# Nanobody substitutions at an acylphosphatase surface

The target is an acylphosphatase from the PVC group.

Target sequence: MKGHSKQHIRCIFHGRVQGVGFRYTTLHVAGRYDVAGHVRNMPDGTVELVAEGAPGEIEKFIAEVEKRMERYISHKTVERSNQIAGLEGFDIAF

Starting nanobody, numbered sequentially along the chain: QVQLQESGGGLVQAGGSLRLSCAGSGRISGIFNMAWFRQAPGKEREFVSSINIPNGYTVYRDSVKGRFTIARDNAANAVYLQMNSLKPEDTAVYYCAAELPYSSPDYWGQGTQVTVSS

Predicted complex (target, then binder):
Amino acid sequence: MKGHSKQHIRCIFHGRVQGVGFRYTTLHVAGRYDVAGHVRNMPDGTVELVAEGAPGEIEKFIAEVEKRMERYISHKTVERSNQIAGLEGFDIAF
Amino acid sequence: QVQLQESGGGLVQAGGSLRLSCAGSGRISGIFNMAWFRQAPGKEREFVSSINIPNGYTVYRDSVKGRFTIARDNAANAVYLQMNSLKPEDTAVYYCAAELPYSSPDYWGQGTQVTVSS
Repeated sequence: MKGHSKQHIRCIFHGRVQGVGFRYTTLHVAGRYDVAGHVRNMPDGTVELVAEGAPGEIEKFIAEVEKRMERYISHKTVERSNQIAGLEGFDIAF
Repeated sequence: QVQLQESGGGLVQAGGSLRLSCAGSGRISGIFNMAWFRQAPGKEREFVSSINIPNGYTVYRDSVKGRFTIARDNAANAVYLQMNSLKPEDTAVYYCAAELPYSSPDYWGQGTQVTVSS
């Protein structure tokens, strides 16, 4: 992948998002897109989703996660960057 | 409270098979997902496979697809991981985890060692 064309995104999902299969659904969806990163339950009750990849791939990935989990999500906050960490693979983090 | 106990680990030659079991006890009604994670010495714990208990959907880490199969036995309150075509890089302590509704922390077993010799 070209570093110029990649984006790094960090989403924090708020709502009743833990204990509803969010992490496992995200991992399933990630397998259908060319993205790397992680999904993690945060101590404050939110879910963190970090993804790197082409912006179009990231957008489709996030949109599908949101669609599947929409009944649990009250809102999200999003940070975007061109500073690429070079993440490989997609996993559940702790 | 939920208690999870893994079993079925051991020493096996490369190319061999093992079947891991995770039995749940206590307040296990409503478990939403059961999963296997593994951790090799000096490495981070990594996802292996999961199964949605209500609907049976499975997820696999790419490196184990086609070799490992997760299955549930709701009557026995258990999940199993059939591990075939084992490789030395599969060597790790394997942990069972359970996600319950509206629970922030996962429940974890104590782990079972899998060692694959070349």

All structures and binding effects described here are predicted by computation, and none has been measured.

## The CDR loops

Q: How does Y102G/S103E/S104G, in CDR3, compare with the starting nanobody?

A: It ranks about the same, so the start remains the working design. G102 loses the tyrosine's packing against target R16 and V20 but keeps the backbone hydrogen bond to target G19, which needs no side chain. E103 stays peripheral, and position 104 trades a hydrogen bond to target Q18 for a backbone bond to target N41.

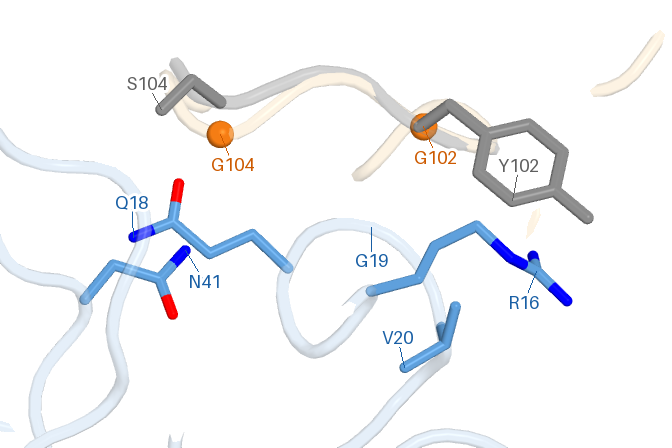
Y102G and S104G near target R16, Q18, G19, V20 and N41, with old side chains gray, new ones orange and target residues blue. The close-ups each come from a single predicted structure, whose polar contacts are dashed; only those that persist from model to model count as bonds in the text.

Q: What does F32M/S50Y/P101S, with a substitution in each CDR, do?

A: The candidate ranks lower. M32 gives up the phenylalanine's contact with target V20 and G21, while position 101 still only grazes target G19. Y50 meets target Y24 as the serine does, but binder F47 loses that ring, perhaps crowded out by the larger side chain.

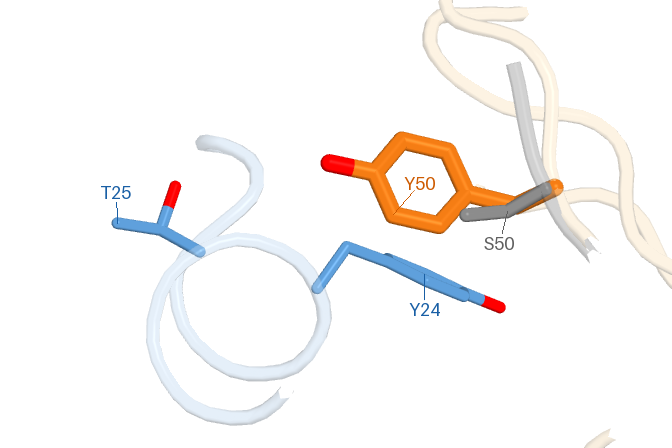
S50Y beside target Y24 and T25.

Q: How does N52F, in CDR2, fare?

A: It ranks far lower. Neither side chain touches the target consistently, although binder F32 loses contact with target G21. The contacts do not explain so large a drop.

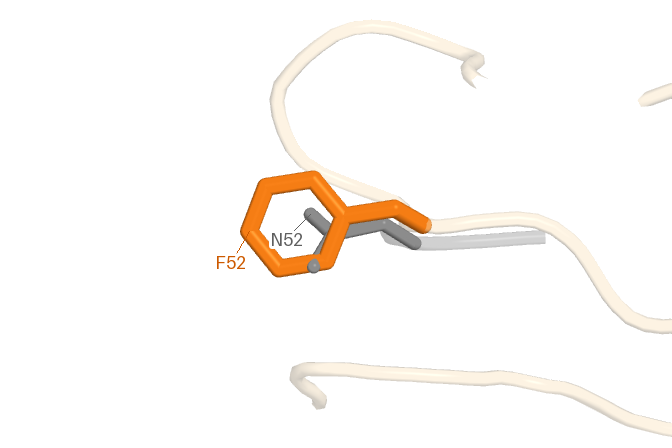
N52F, with no target residue near enough to draw.

Q: Where does the CDR3 combination E99D/Y102R/S104R rank?

A: It ranks lower than the working design. The shorter D99 keeps the salt bridge to target R23 and hydrogen-bonds to the target backbone at G19 and G21. The arginines make little contact, forfeiting Y102's packing and backbone bond and S104's bond to target Q18. They are plausible causes, but none of these substitutions is isolated.

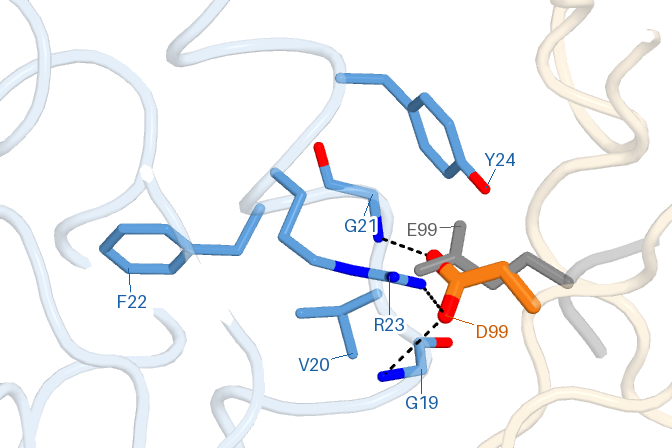
E99D against target residues G19 through Y24.

Q: What follows from F32D/S104P/D106F, spanning CDR1 and CDR3?

A: This candidate ranks far lower, and its placement on the target is uncertain. It puts a charge where F32 lies against target V20 and G21, and removes the polar partners of target Q18 and R23. Any of these changes could contribute.

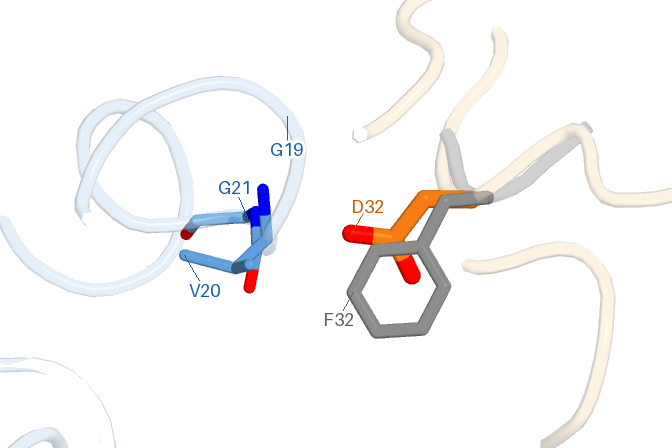
F32D, laid onto the working design's pose, near target G19, V20 and G21.

Q: What about A35P/L100M/P101N, in the same loops?

A: It also ranks far lower, without a reliable binding geometry. In the working design, A35 sits against target Y24, while L100 and P101 just brush target G19. Proline might distort the backbone at position 35, though the CDR3 substitutions could matter too.

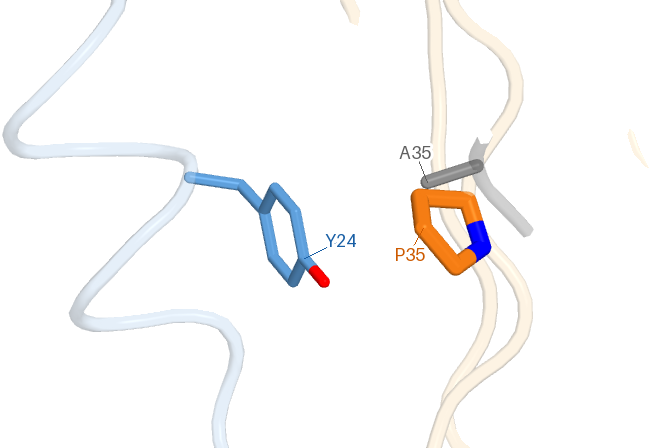
A35P beside target Y24.

## Around target R23, Y24 and the adjoining loop

Q: How does A35M, in CDR1, do alone?

A: It ranks far lower. Alanine contacts target Y24, whereas methionine lies against target G19. Binder N33 also loses Y24, and binder F37 loses target I92. The space beside Y24 apparently suits a small side chain, with a longer one upsetting the surrounding fit.

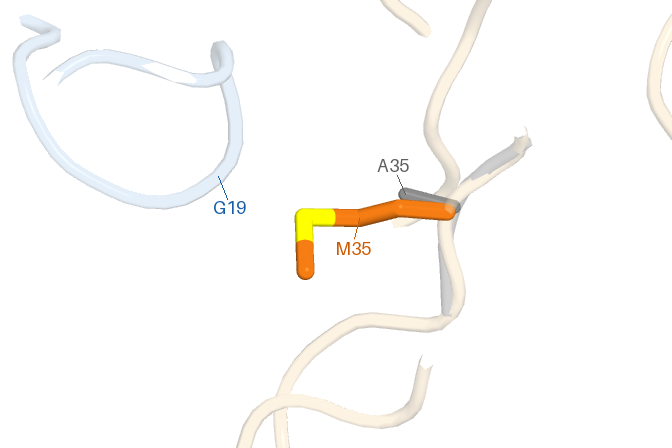
A35M near target G19, with the old binder laid onto the new pose.

Q: What is the effect of D106L, in CDR3?

A: The design ranks far lower. Leucine finds a hydrophobic contact with target F94 but cannot replace the aspartate's salt bridge to target R23. Binder E99 also loses target G21 and Y24, and binder F37 loses target I92. The charge pair probably helps position this whole region.

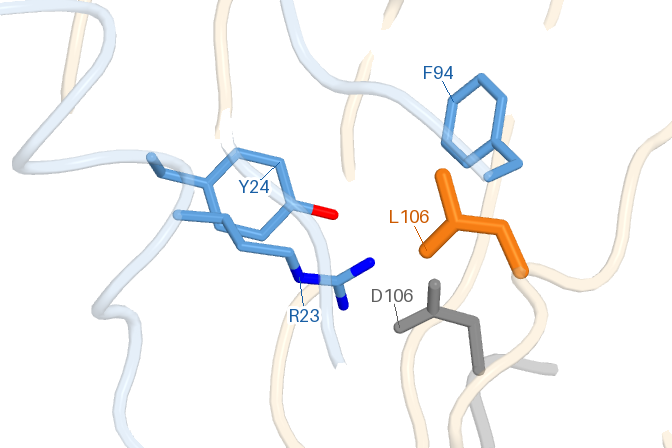
D106L with target R23, Y24 and F94.

Q: And E99A, also in CDR3?

A: It ranks far lower, and no dependable pose emerges. Glutamate pairs with target R23, hydrogen-bonds to the backbone of G21 and rests against G19 and Y24. Alanine has neither the charge nor the reach for these roles, which suggests that E99 anchors the interface.

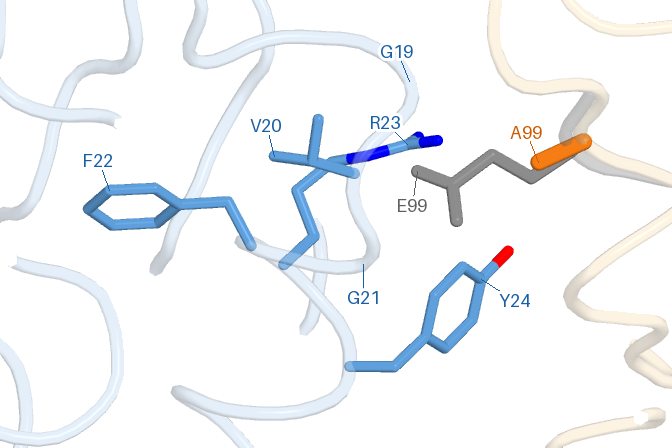
E99A, laid onto the working design's pose, beside target G19 through Y24.

Q: Does S104G alone change the ranking?

A: It ranks about level and is not kept. As in the first candidate, a backbone hydrogen bond to target N41 replaces the serine's bond to target Q18. One polar contact may simply offset the other.

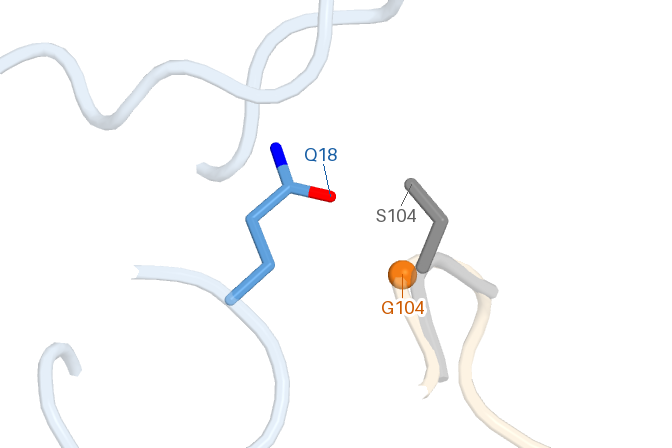
S104G near target Q18.

Q: How does S50G, in CDR2, compare?

A: It ranks lower. Serine nestles against target Y24, while glycine makes no lasting contact. Binder F47 gains target I92, but that seems insufficient to make up for the gap beside the tyrosine ring.

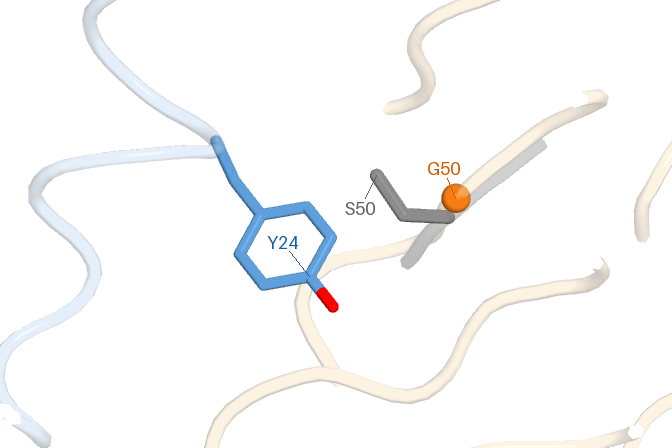
S50G beside target Y24.

Q: What happens with N33Y/S50G/Y102T, across all three CDRs?

A: The candidate ranks far lower, and the binder shifts on the target. Y33 keeps the asparagine's contact with target Y24 and adds G21, but G50 again loses Y24. T102 gives up the tyrosine's packing and backbone bond, and binder S104 no longer bonds to target Q18. The drop exceeds that of S50G alone, so the other substitutions probably contribute.

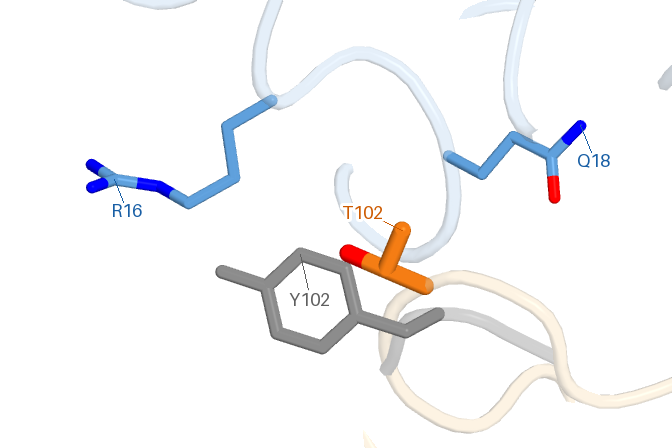
Y102T near target R16 and Q18, with the old binder laid onto the new pose.

## The rim and target V20

Q: Where does Y57L/L100V/S103E, in CDR2 and CDR3, land?

A: It ranks higher and becomes the working design. These positions have little or no target contact before or after. Elsewhere, binder R45 gains target F94, binder F47 gains target I92, and binder E99 bonds to the backbone of target V20. Meanwhile, binder F32 loses target G21, and Y102 loses its backbone bond to target G19. The benefit looks indirect and cannot be assigned to any single substitution.

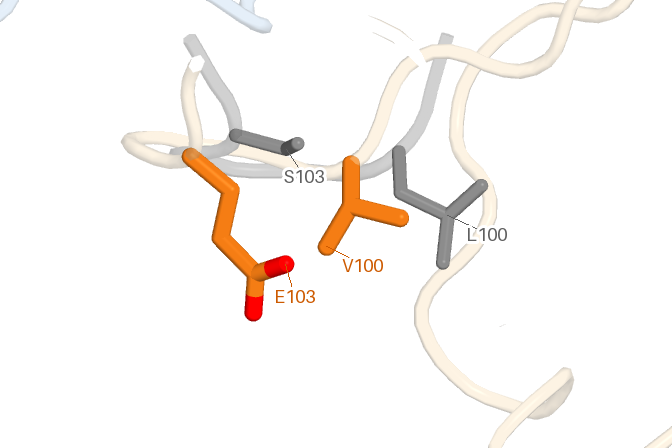
S103E and L100V, with no target residue near enough to draw.

Q: What does P101F, in CDR3, do to this working design?

A: It ranks higher and is carried forward. Proline only skims target Q18 and G19, whereas phenylalanine settles against V20, plausibly covering that hydrophobic side chain. Binder F32 regains target G21, and binder Y102 reaches target Y72 while moving its backbone bond from target Q18 back to G19. The recently gained contacts of binder F47 and E99 disappear.

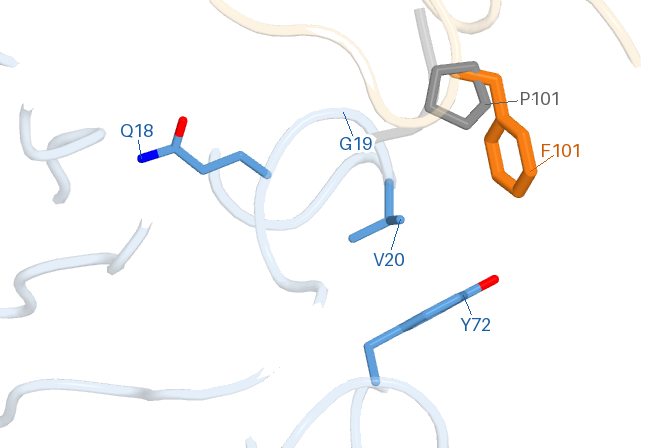
P101F among target Q18, G19, V20 and Y72.

Q: How does F32M, in CDR1, fare by itself?

A: The ranking is essentially unchanged, and F32 stays. Methionine loses the ring's packing against target V20 and G21. Binder L57 gains target H28, while binder R45 and Y102 lose target F94 and Y72, respectively. The ring seems dispensable here, hinting that F32M/S50Y/P101S suffers from its other substitutions, although the backgrounds differ.

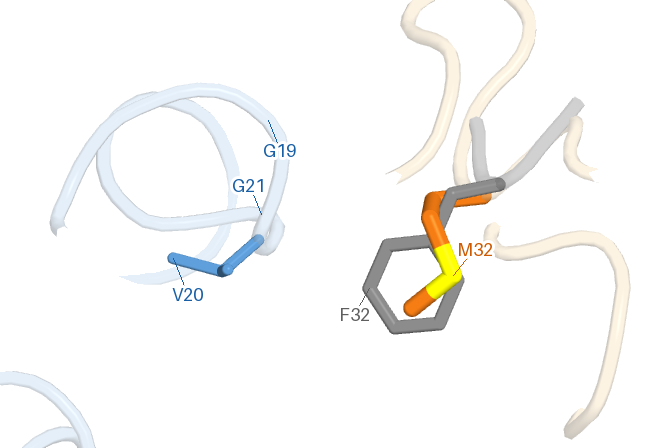
F32M near target G19, V20 and G21.

## Along the target helix

Q: What comes of S50F/E99Y/Y102I, in CDR2 and CDR3?

A: It ranks far lower and cannot be placed with confidence. A bulky ring replaces the serine beside target Y24, target R23 loses an acidic partner, and isoleucine replaces the tyrosine lying against target R16, V20 and Y72. Given E99A, losing the glutamate may be enough to explain the result.

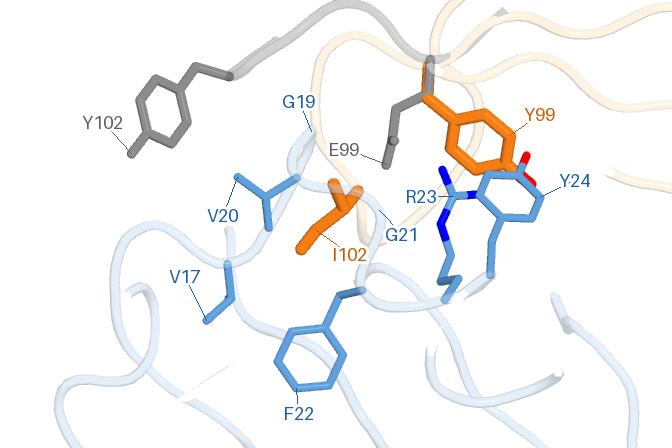
Y102I and E99Y, laid onto the working design's pose, near target V17 and G19 through Y24.

Q: How does E99I/S104Y/D106S, within CDR3, rank?

A: It ranks far lower, again with an uncertain pose. Both acids that pair with target R23 are gone, along with the serine that bonds to target Q18. This fits the results of replacing either acid alone, and leaves the effect of S104Y unknown.

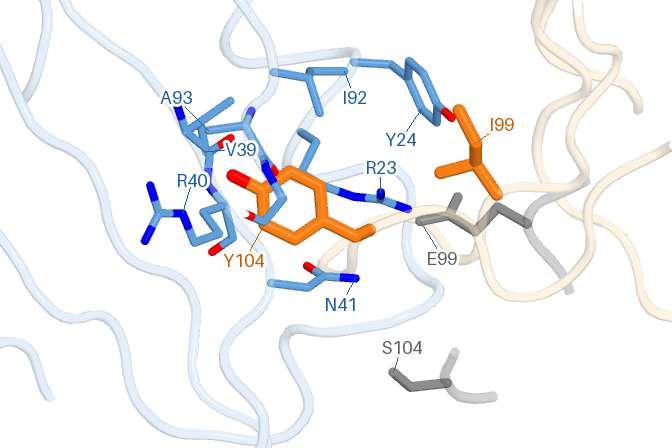
E99I and S104Y, laid onto the working design's pose, near target R23, Y24, N41 and F94.

Q: What does N33A/V59I/D106N, spread over the CDRs, produce?

A: This candidate ranks far lower. A33 still touches target Y24, and I59 keeps target H28 while exchanging L27 for Y24. N106 hydrogen-bonds to target R23 in place of the salt bridge. In the framework, R45 loses target F94 and F47 loses its backbone bond to target D91. Together with D106L, this suggests that the charge at 106 matters, although the other substitutions may share responsibility.

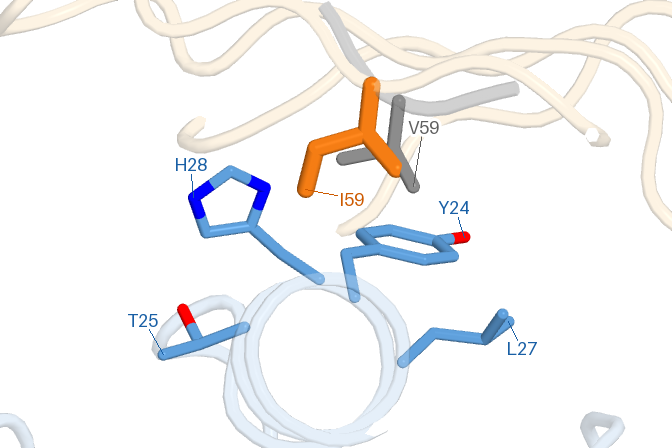
V59I beside target Y24, T25, L27 and H28.

## What this target wants from a binder

The best design carries Y57L/L100V/P101F/S103E and ranks far higher than the start, with a confidently predicted interface.

Final sequence: QVQLQESGGGLVQAGGSLRLSCAGSGRISGIFNMAWFRQAPGKEREFVSSINIPNGLTVYRDSVKGRFTIARDNAANAVYLQMNSLKPEDTAVYYCAAEVFYESPDYWGQGTQVTVSS

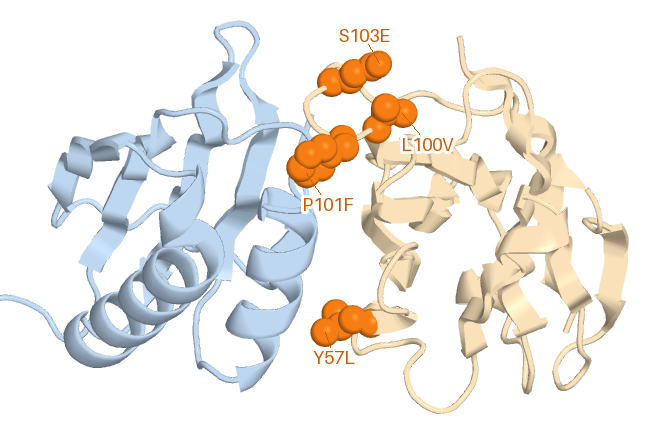
The final complex, with the target pale blue, the binder pale orange and side chains that differ from the start as orange spheres.

The predictions favor acidic side chains at binder positions 99 and 106, both paired with target R23. Around target Y24, they favor small A35 and S50, alongside N33 and F47. Near target V20, they favor an aromatic F101, and the best design keeps Y102 beside it. L57, V100 and E103 are supported only as a group.

The binder's framework also contributes modelled contacts, none tested by substitution: F37, R45 and W108 surround target F94, and R61 pairs with target D91.

On the binder, F32M and S104G appear tolerated. The predictions argue against neutralizing either acid, adding bulk at 35, removing the side chain at 50 or placing phenylalanine at 52.